# Substitutions in a minibinder against a coagulation factor 5/8 type-like protein

The target was a coagulation factor 5/8 type-like protein from Paenibacillaceae, possibly a single domain of it.

Target sequence: MRRSSCGEWLTHEFFLVINEFEFKDRYEWYSTDRHIWENKAVLSDDIILYMMDFLNWVPSFNPETKESGNGLNYYGITVIHNVGADKLISVLDKWLNLFDEAPDTFSLRGDTIWKEEDNGEGYWEQTINRMNRERMQSELNQLIGLAVKATNNNQLIIHFGI

Starting binder sequence: FSEEQWEKVSKAQKEVFRKARERGLEPEDLSDKEKILEIIEEVAEERGLTKEEYDKLVALIFAKYGID

The two are predicted to dock like this:
């Protein structure tokens, strides 16, 4: 058994949905039976945060505000149309190739968090995320596969942030 | 809920999950909801969540992981 489960608390979920999909609010989504959505990809926040600046190159749509934009809504919901899905495939494929050079396990810089010491003073600490290369590439491949299906079937990707 | 309240609750949820990971909890082992509730309460106090915000935070986490 692998220790790769330690990042599963913080995940991003991506689903393949038809164009007629009607978004409910996120609470109703989490309260429904998600297993009826057969086509999904679940990615660790560790890799999403690391790639966030490059994901900002992907055209997207915020269904809660009804505004077009770029990248993922980290705390919210994102829709990715076919133009965005094409860009997502291209960006993630380059990341896959880069990570072929990584060792089986490696470290990436993570989020910066606020820590408080006993004397009431605090400081910012740079976190380090331990990565399993095979698991990370599997996650990227799942999302690429979802995006390929979306473009082939003229469907959408819906993303649920953390 | 306003967008500001949602952002506050979402940031609190992220902190709960980070603490859970630090403490070695696993989402698959959530038969022990007392431990996650302890973390939720700690974060809610640290971040000054109102009762309504706290209740929403609990509801979201429990819904996400199927905790009853």
């Amino acid at each position: 058994m692998r220790r790769s489960s330690c990042g599963e608390w913080l995940t991003h979920e991506f689903f393949l949905v038809i164009n007629e999909f009607e978004f409910k609010d996120r609470y109703e989504w989490y309260s429904t039976d998600r297993h009826i959505w057969e086509n999904k990809a679940v990615l660790s926040d560790d890799i999403i945060l690391y790639m966030m600046d490059f994901l900002n190159w992907v055209p997207s749509f915020n269904p809660e505000t009804k505004e077009s934009g770029n990248g993922l809504n980290y705390y919210g919901i994102t829709v990715i149309h076919n133009v965005g899905a094409d860009k997502l495939i291209s960006v993630l494929d380059k990341w896959l190739n880069l990570f072929d050079e990584a060792p089986d396990t490696f470290s990436l810089r993570g989020d910066t968090i606020w820590k408080e010491e006993d004397n009431g003073e605090g400081y910012w600490e740079q976190t380090i995320n331990r990565m399993n290369r095979e698991r990370m590439q599997s996650e990227l491949n799942q999302l690429i596969g979802l995006a390929v299906k979306a473009t082939n079937n003229n469907q959408l990707i819906i993303h649920f942030g953390i | 809920f306003s967008e500001e309240q949602w952002e506050k609750v979402s940031k609190a949820q992220k902190e709960v999950f980070r603490k859970a990971r630090e403490r070695g909890l696993e989402p698959e082992d959530l038969s022990d909801k007392e431990k996650i509730l302890e973390i939720i309460e700690e974060v809610a106090e640290e971040r000054g969540l109102t009762k309504e915000e706290y209740d929403k935070l609990v509801a979201l986490i429990f819904a996400k992981y199927g905790i009853d």

All structures and outcomes here were computed, and no binding was measured in an experiment.

## Step 1: R21->M + E22->W

Both residues sat in the binder's first helix. R21 lay against target C6 and formed a salt bridge with target D46, while E22 only grazed target K115.

The modelled interface deteriorated sharply, and the starting design remained the running best. The variant could not be placed reliably on the target, so its contacts offered no explanation. Replacing two charged side chains with hydrophobic ones may have been costly, but neither substitution could be singled out.

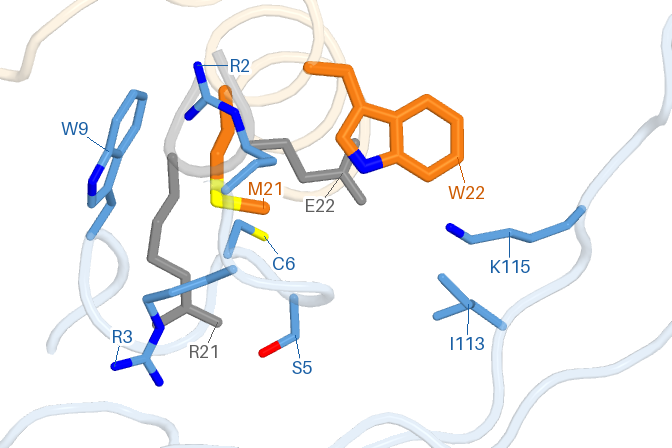
R21->M + E22->W near target C6, W9 and K115, with old side chains in gray, new ones in orange and target residues in blue. In every panel, a dashed line is a polar contact in that particular model; a bond that most other predictions lack is treated as absent in the text.

## Step 2: E3->Y + F17->M

Near the start of helix 1, binder E3 made only marginal contact with target T65. Farther along, F17 rested on target W9 and L10.

Predicted affinity rose, and both substitutions were carried forward. Y3 packed against target E64 and T65, M17 kept the phenylalanine's partners, and binder R21 moved its packing from target C6 to W9. The tyrosine ring may have added buried surface, or the flexible methionine may have fitted better; the credit belonged to the pair.

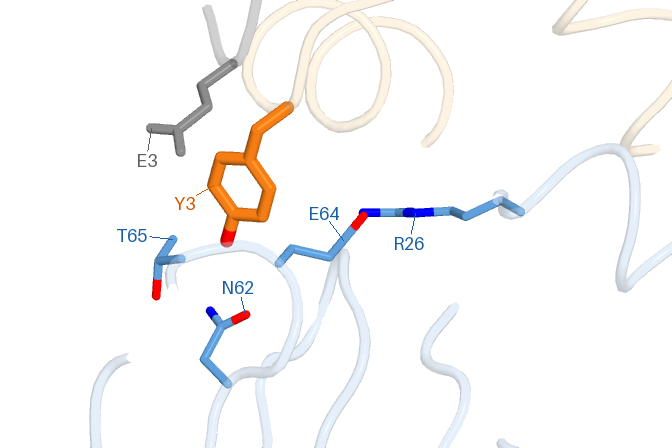
E3->Y beside target R26, N62, E64 and T65.

## Step 3: K11->R + R21->T

In helix 1 of the running best, K11 leaned on target Y75 and R21 on target W9.

The calculation disfavored this pair, and it was dropped. R11 still packed on Y75, but T21 made a hydrogen bond to W9 in place of the arginine's packing, and binder Q13 lost touch with target L10. Threonine is short and β-branched, so it may have covered the tryptophan less well and suited the helix poorly, though R11 could also have contributed.

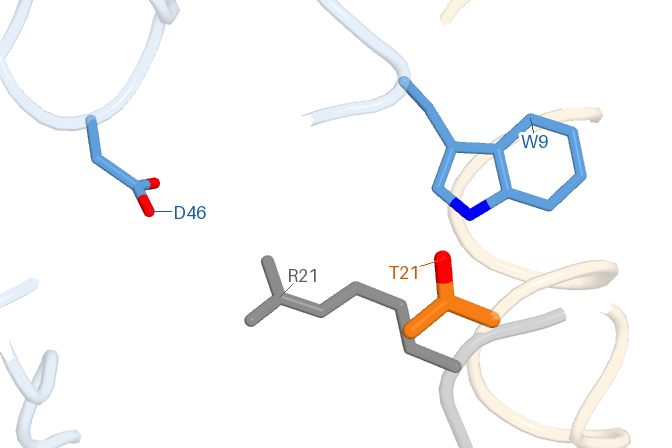
R21->T with target W9 and D46.

## Step 4: L25->P

Binder L25, in the loop after helix 1, just brushed target W9.

Proline here was predicted to weaken binding and was not kept. Its backbone formed a hydrogen bond with W9, and binder W6 and K14 gained packing on target D25 and Y75. However, binder E7, Q13 and R21 lost their packing on target Y75, L10 and W9, respectively. Proline restricts the backbone, and a reshaped loop may have unsettled the preceding helix.

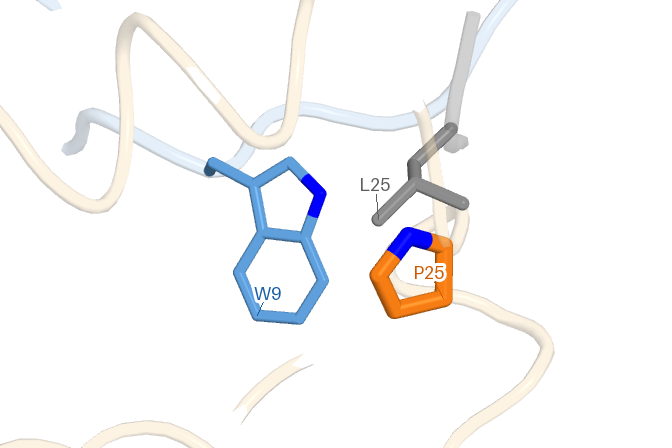
L25->P near target W9, with the old binder laid onto the new pose.

## Step 5: K14->L + L25->V

Binder K14, midway along helix 1, packed against target L10 and I162, hydrogen-bonded to target Y74 and formed a salt bridge with target D111. L25 was again at the fringe of target W9.

Predicted affinity fell, leaving the running best unchanged. L14 packed on target Y75 and I162 but could make neither polar interaction, a plausible cause of the decline. V25 gained the same backbone hydrogen bond to W9 as proline had, again without a net benefit. The effects of the two substitutions could not be separated.

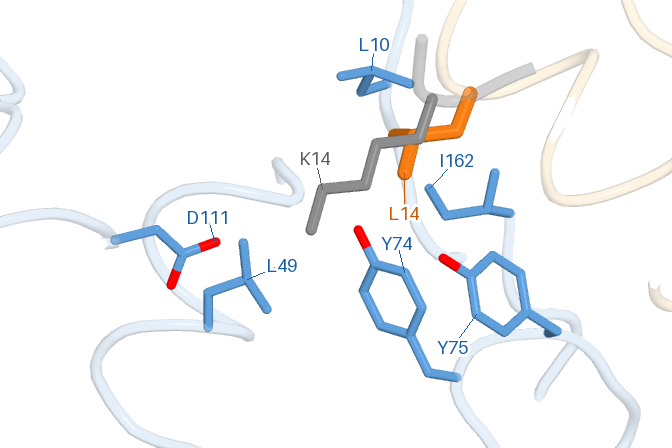
K14->L among target L10, Y74, Y75, D111 and I162.

## Step 6: Y65->Q

Near the end of helix 4, binder Y65 packed against target W9 and hydrogen-bonded to its backbone.

The modelled interface improved, and Q65 joined the running best. Glutamine kept the hydrogen bond without the ring's packing. Neighboring binder K64 left target Y30, gaining a hydrogen bond to the backbone of target T11 and a salt bridge with target E13, while binder S10 lost its hydrogen bond to target R26. Removing the bulky ring may have let the helix end settle against this target strand.

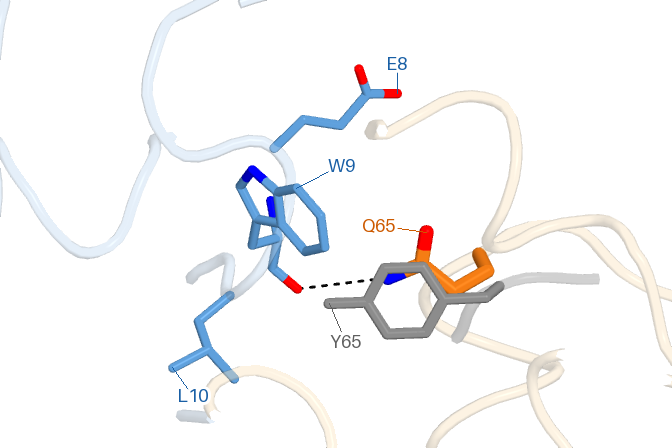
Y65->Q alongside target E8, W9 and L10.

## Step 7: K14->S

Binder K14 still lay against target L10 and I162, with polar links to target Y74 and D111.

This substitution was computed to be unfavorable and was discarded. Serine scarcely reached L10 and I162 and made neither polar link. Lysine offers a long hydrocarbon stem for packing and a charged tip for pairing, and the small serine apparently replaced neither.

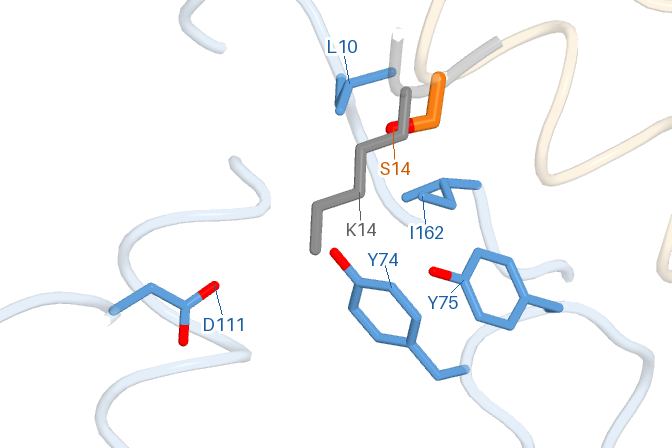
K14->S with target L10, Y74, Y75, D111 and I162.

## Step 8: E26->G

Binder E26, in the loop leading into helix 2, had only a glancing contact with target W9.

Predicted affinity was essentially unchanged, so the running best kept E26. Glycine made no steady contact. Binder P27 gained a backbone hydrogen bond with target G7, and binder L30 gained packing on target G7 and E8. Meanwhile, P27 slipped off W9 and binder Q13 lost its hydrogen bond to the backbone of target I162. These changes may have roughly cancelled.

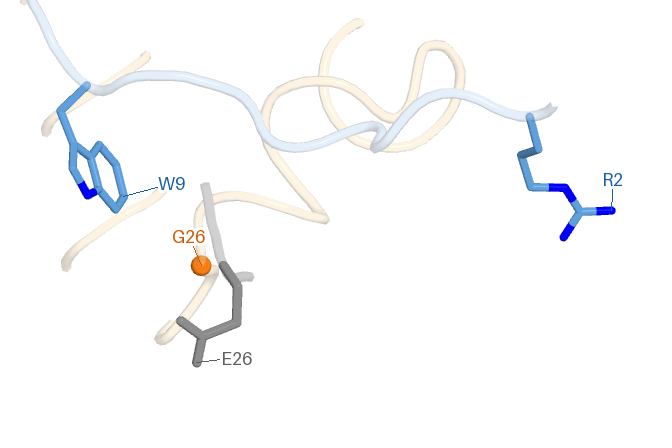
E26->G near target R2 and W9.

## Step 9: K14->Q + L30->K

Binder K14 spanned target L10, I162, Y74 and D111, while L30 in helix 2 packed against target W9.

The calculation strongly disfavored the pair, and neither substitution was retained. Q14 preserved the packing and hydrogen-bonded to target Y74 and Y75, but being neutral, it formed no salt bridge with D111. K30 had no lasting target contact. Losing a charge pair together with hydrophobic cover for W9 could explain the size of the decline, although each one's share was unknown.

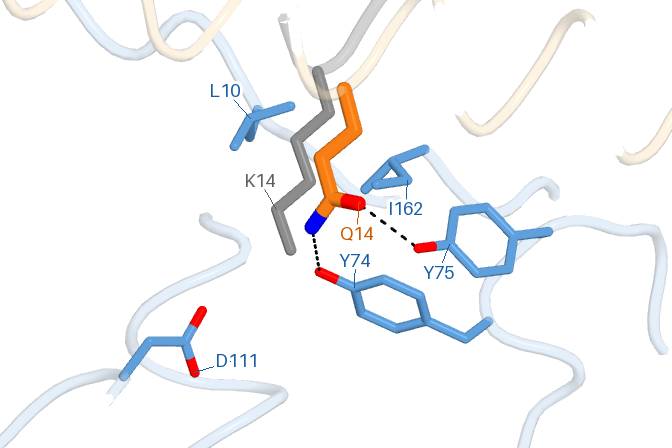
K14->Q amid target L10, Y74, Y75, D111 and I162.

## Step 10: Q65->N

At the end of helix 4, binder Q65 hydrogen-bonded to the backbone of target W9.

The modelled interface fared about the same, and Q65 stayed. Asparagine, one carbon shorter, lost that bond and only skimmed target E8. The bond therefore seemed dispensable, which supported the idea that the gain in step 6 came from removing the tyrosine ring.

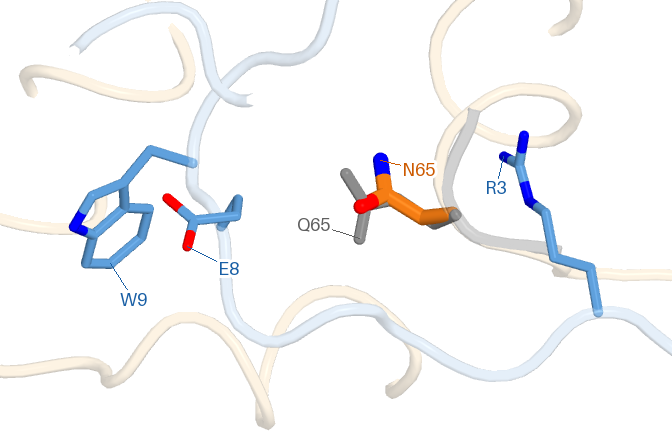
Q65->N near target R3, E8 and W9.

## Step 11: E7->D + R21->L

Binder E7 packed on target Y75 and R21 on target W9, toward opposite ends of helix 1.

Together the substitutions were predicted to weaken binding, and they were set aside. The shorter D7 hardly reached Y75, while L21 spread across target S4, S5, C6 and W9. The binder shifted its pose, and its W6 came away from target Y30. The leucine's extra packing may have come at the expense of the fit elsewhere, or aspartate may have been the liability.

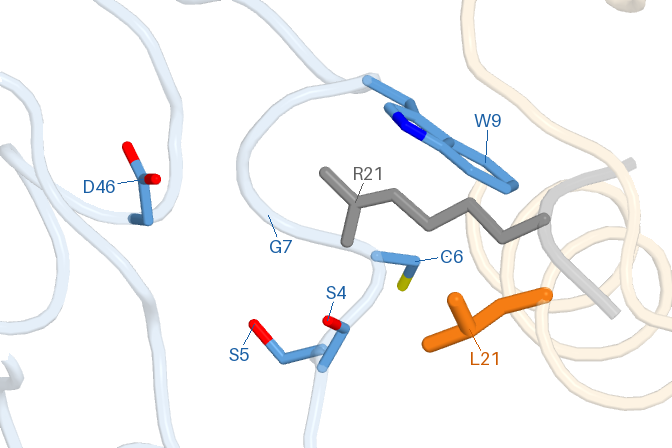
R21->L with target S4, S5, C6, G7, W9 and D46.

## Step 12: L60->M + A63->E

Binder L60 and A63, about a turn apart in helix 4, both rested against target Y30.

The modelled interface deteriorated, so the running best stood. Neither new residue packed on Y30: M60 barely reached target I162, and E63 found no stable partner. The pose shifted, separating binder A59 from target Y27 and breaking binder K64's links to target T11 and E13. A charged glutamate may have fitted poorly where alanine had met an aromatic ring, but methionine's role was not isolated.

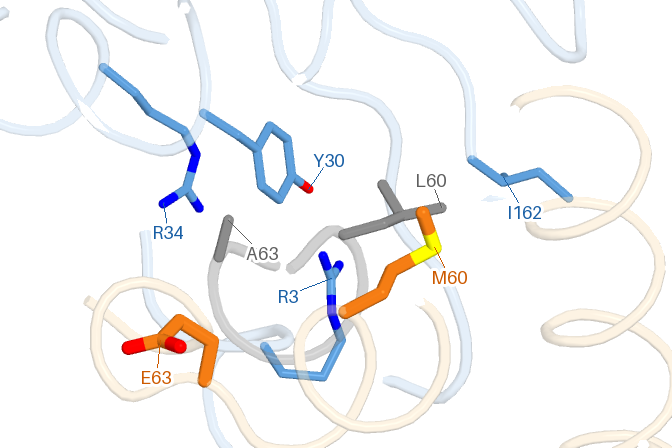
L60->M + A63->E near target Y30, R34 and I162.

## Step 13: E7->V

Binder E7, early in helix 1, lay against target Y75.

The calculation favored valine, and it was carried forward. V7 kept the packing on Y75. Binder S10 regained its hydrogen bond to target R26, while binder Q13 lost its bond to the backbone of target I162. A nonpolar side chain probably suited the tyrosine ring better than an acidic one, since bringing a charge against such a surface strips away its water.

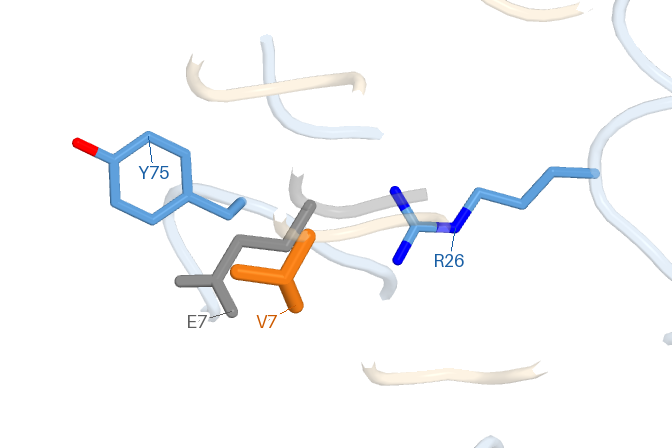
E7->V beside target R26 and Y75.

## Step 14: K14->M

In the new running best, binder K14 packed on target L10, Y74 and I162, hydrogen-bonded to Y74 and paired with target D111.

Predicted affinity fell, and lysine was retained. M14 packed on target Y75 and I162 but made neither polar link. Binder Y3, W6 and S10 also lost contacts with target T65, Y30 and R26, respectively. Methionine resembles lysine's stem, so the result suggested that the charged tip mattered.

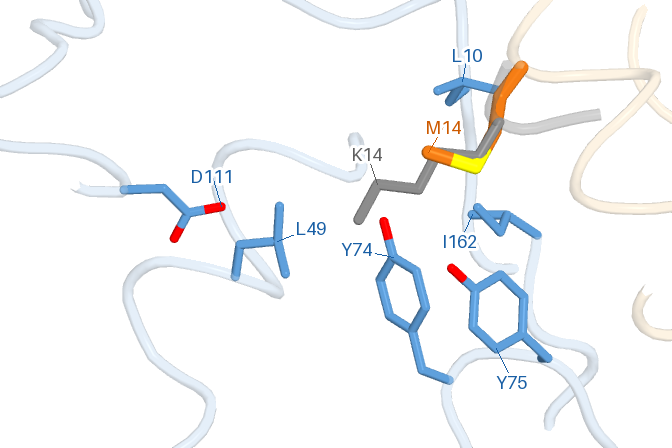
K14->M among target L10, Y74, Y75, D111 and I162.

## Step 15: K56->L + Q65->D

In helix 4, binder K56 lay against target Y27, and Q65 hydrogen-bonded to the backbone of target E8 and W9.

The pair was computed to be unfavorable and was not adopted. L56 still packed on Y27, but D65 moved to hydrogen bonds with target S4 and H35. Binder S10 lost its bonds to target R26 and Y75, and binder A59 left Y27. Since neutral asparagine had been tolerated, aspartate's charge near target E8 may have been the problem, though L56 could not be excluded.

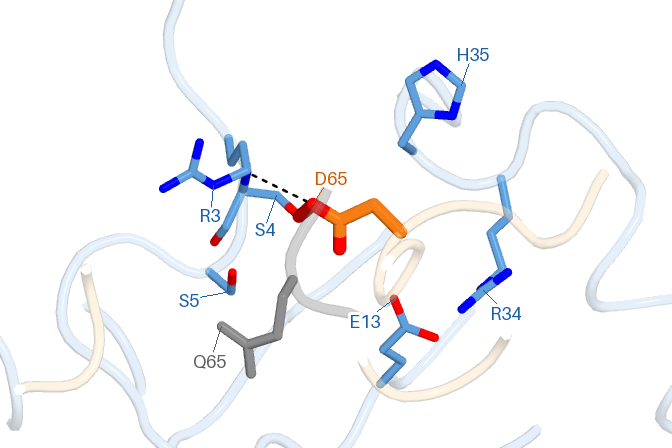
Q65->D near target S4, E13, R34 and H35, with the old binder laid onto the new pose.

## Step 16: K14->L

This time leucine alone replaced binder K14, whose partners were still target L10, Y74, D111 and I162.

The substitution was predicted to weaken binding and was dropped. L14 kept only the packing on I162. Like serine, glutamine and methionine, it lacked the salt bridge to D111, making the positive charge the likeliest common explanation.

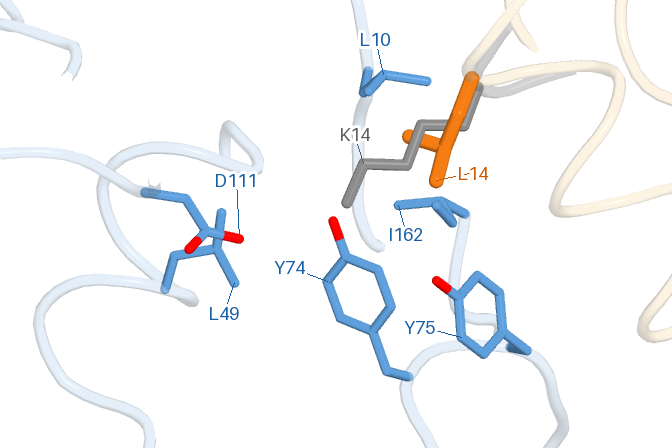
K14->L with target L10, L49, Y74, Y75, D111 and I162.

## What the predictions favored

The best design came from step 13 and carried E3->Y + E7->V + F17->M + Y65->Q. Its modelled interface was confidently placed and far better than that of the starting design.

Final binder sequence: FSYEQWVKVSKAQKEVMRKARERGLEPEDLSDKEKILEIIEEVAEERGLTKEEYDKLVALIFAKQGID

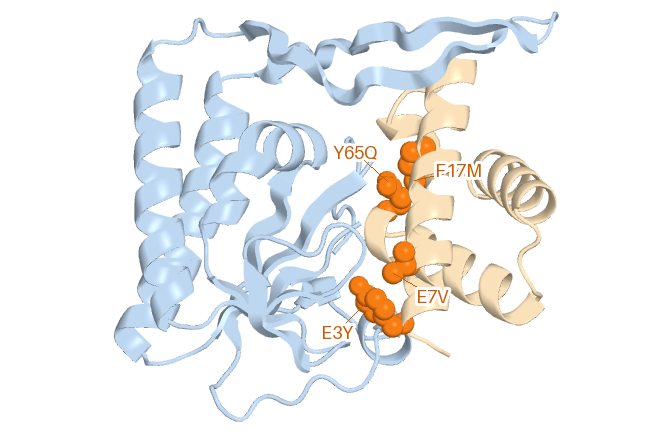
The whole final complex, with the target in pale blue, the binder in pale orange and side chains that differ from the start as orange spheres.

The clearest predicted preference was for lysine at binder position 14, its stem against target L10 and I162 and its tip reaching target Y74 and D111. Every neutral replacement tried was disfavored.

Elsewhere, the predictions favored covering the target's aromatic residues, largely with nonpolar surface. Binder M17, A20, R21, P27 and L30 surrounded target W9, while binder V7, S10 and K11 met target Y75, with valine preferred to glutamate at position 7. Binder W6, K56, A59, L60 and A63 covered target Y27 and Y30. At the edges, binder Y3 (favored together with M17) lay on target E64 and T65, and binder K64 paired with target E13. Position 65 did better with a modest neutral amide than with tyrosine.

The calculations argued against proline at binder position 25. More tentatively, because these came only in pairs, they argued against replacing R21 or introducing charge at positions 30, 63 or 65. New contacts alone did not signal a better modelled interface: several disfavored variants gained some while giving up the D111 salt bridge or packing around W9 and Y30.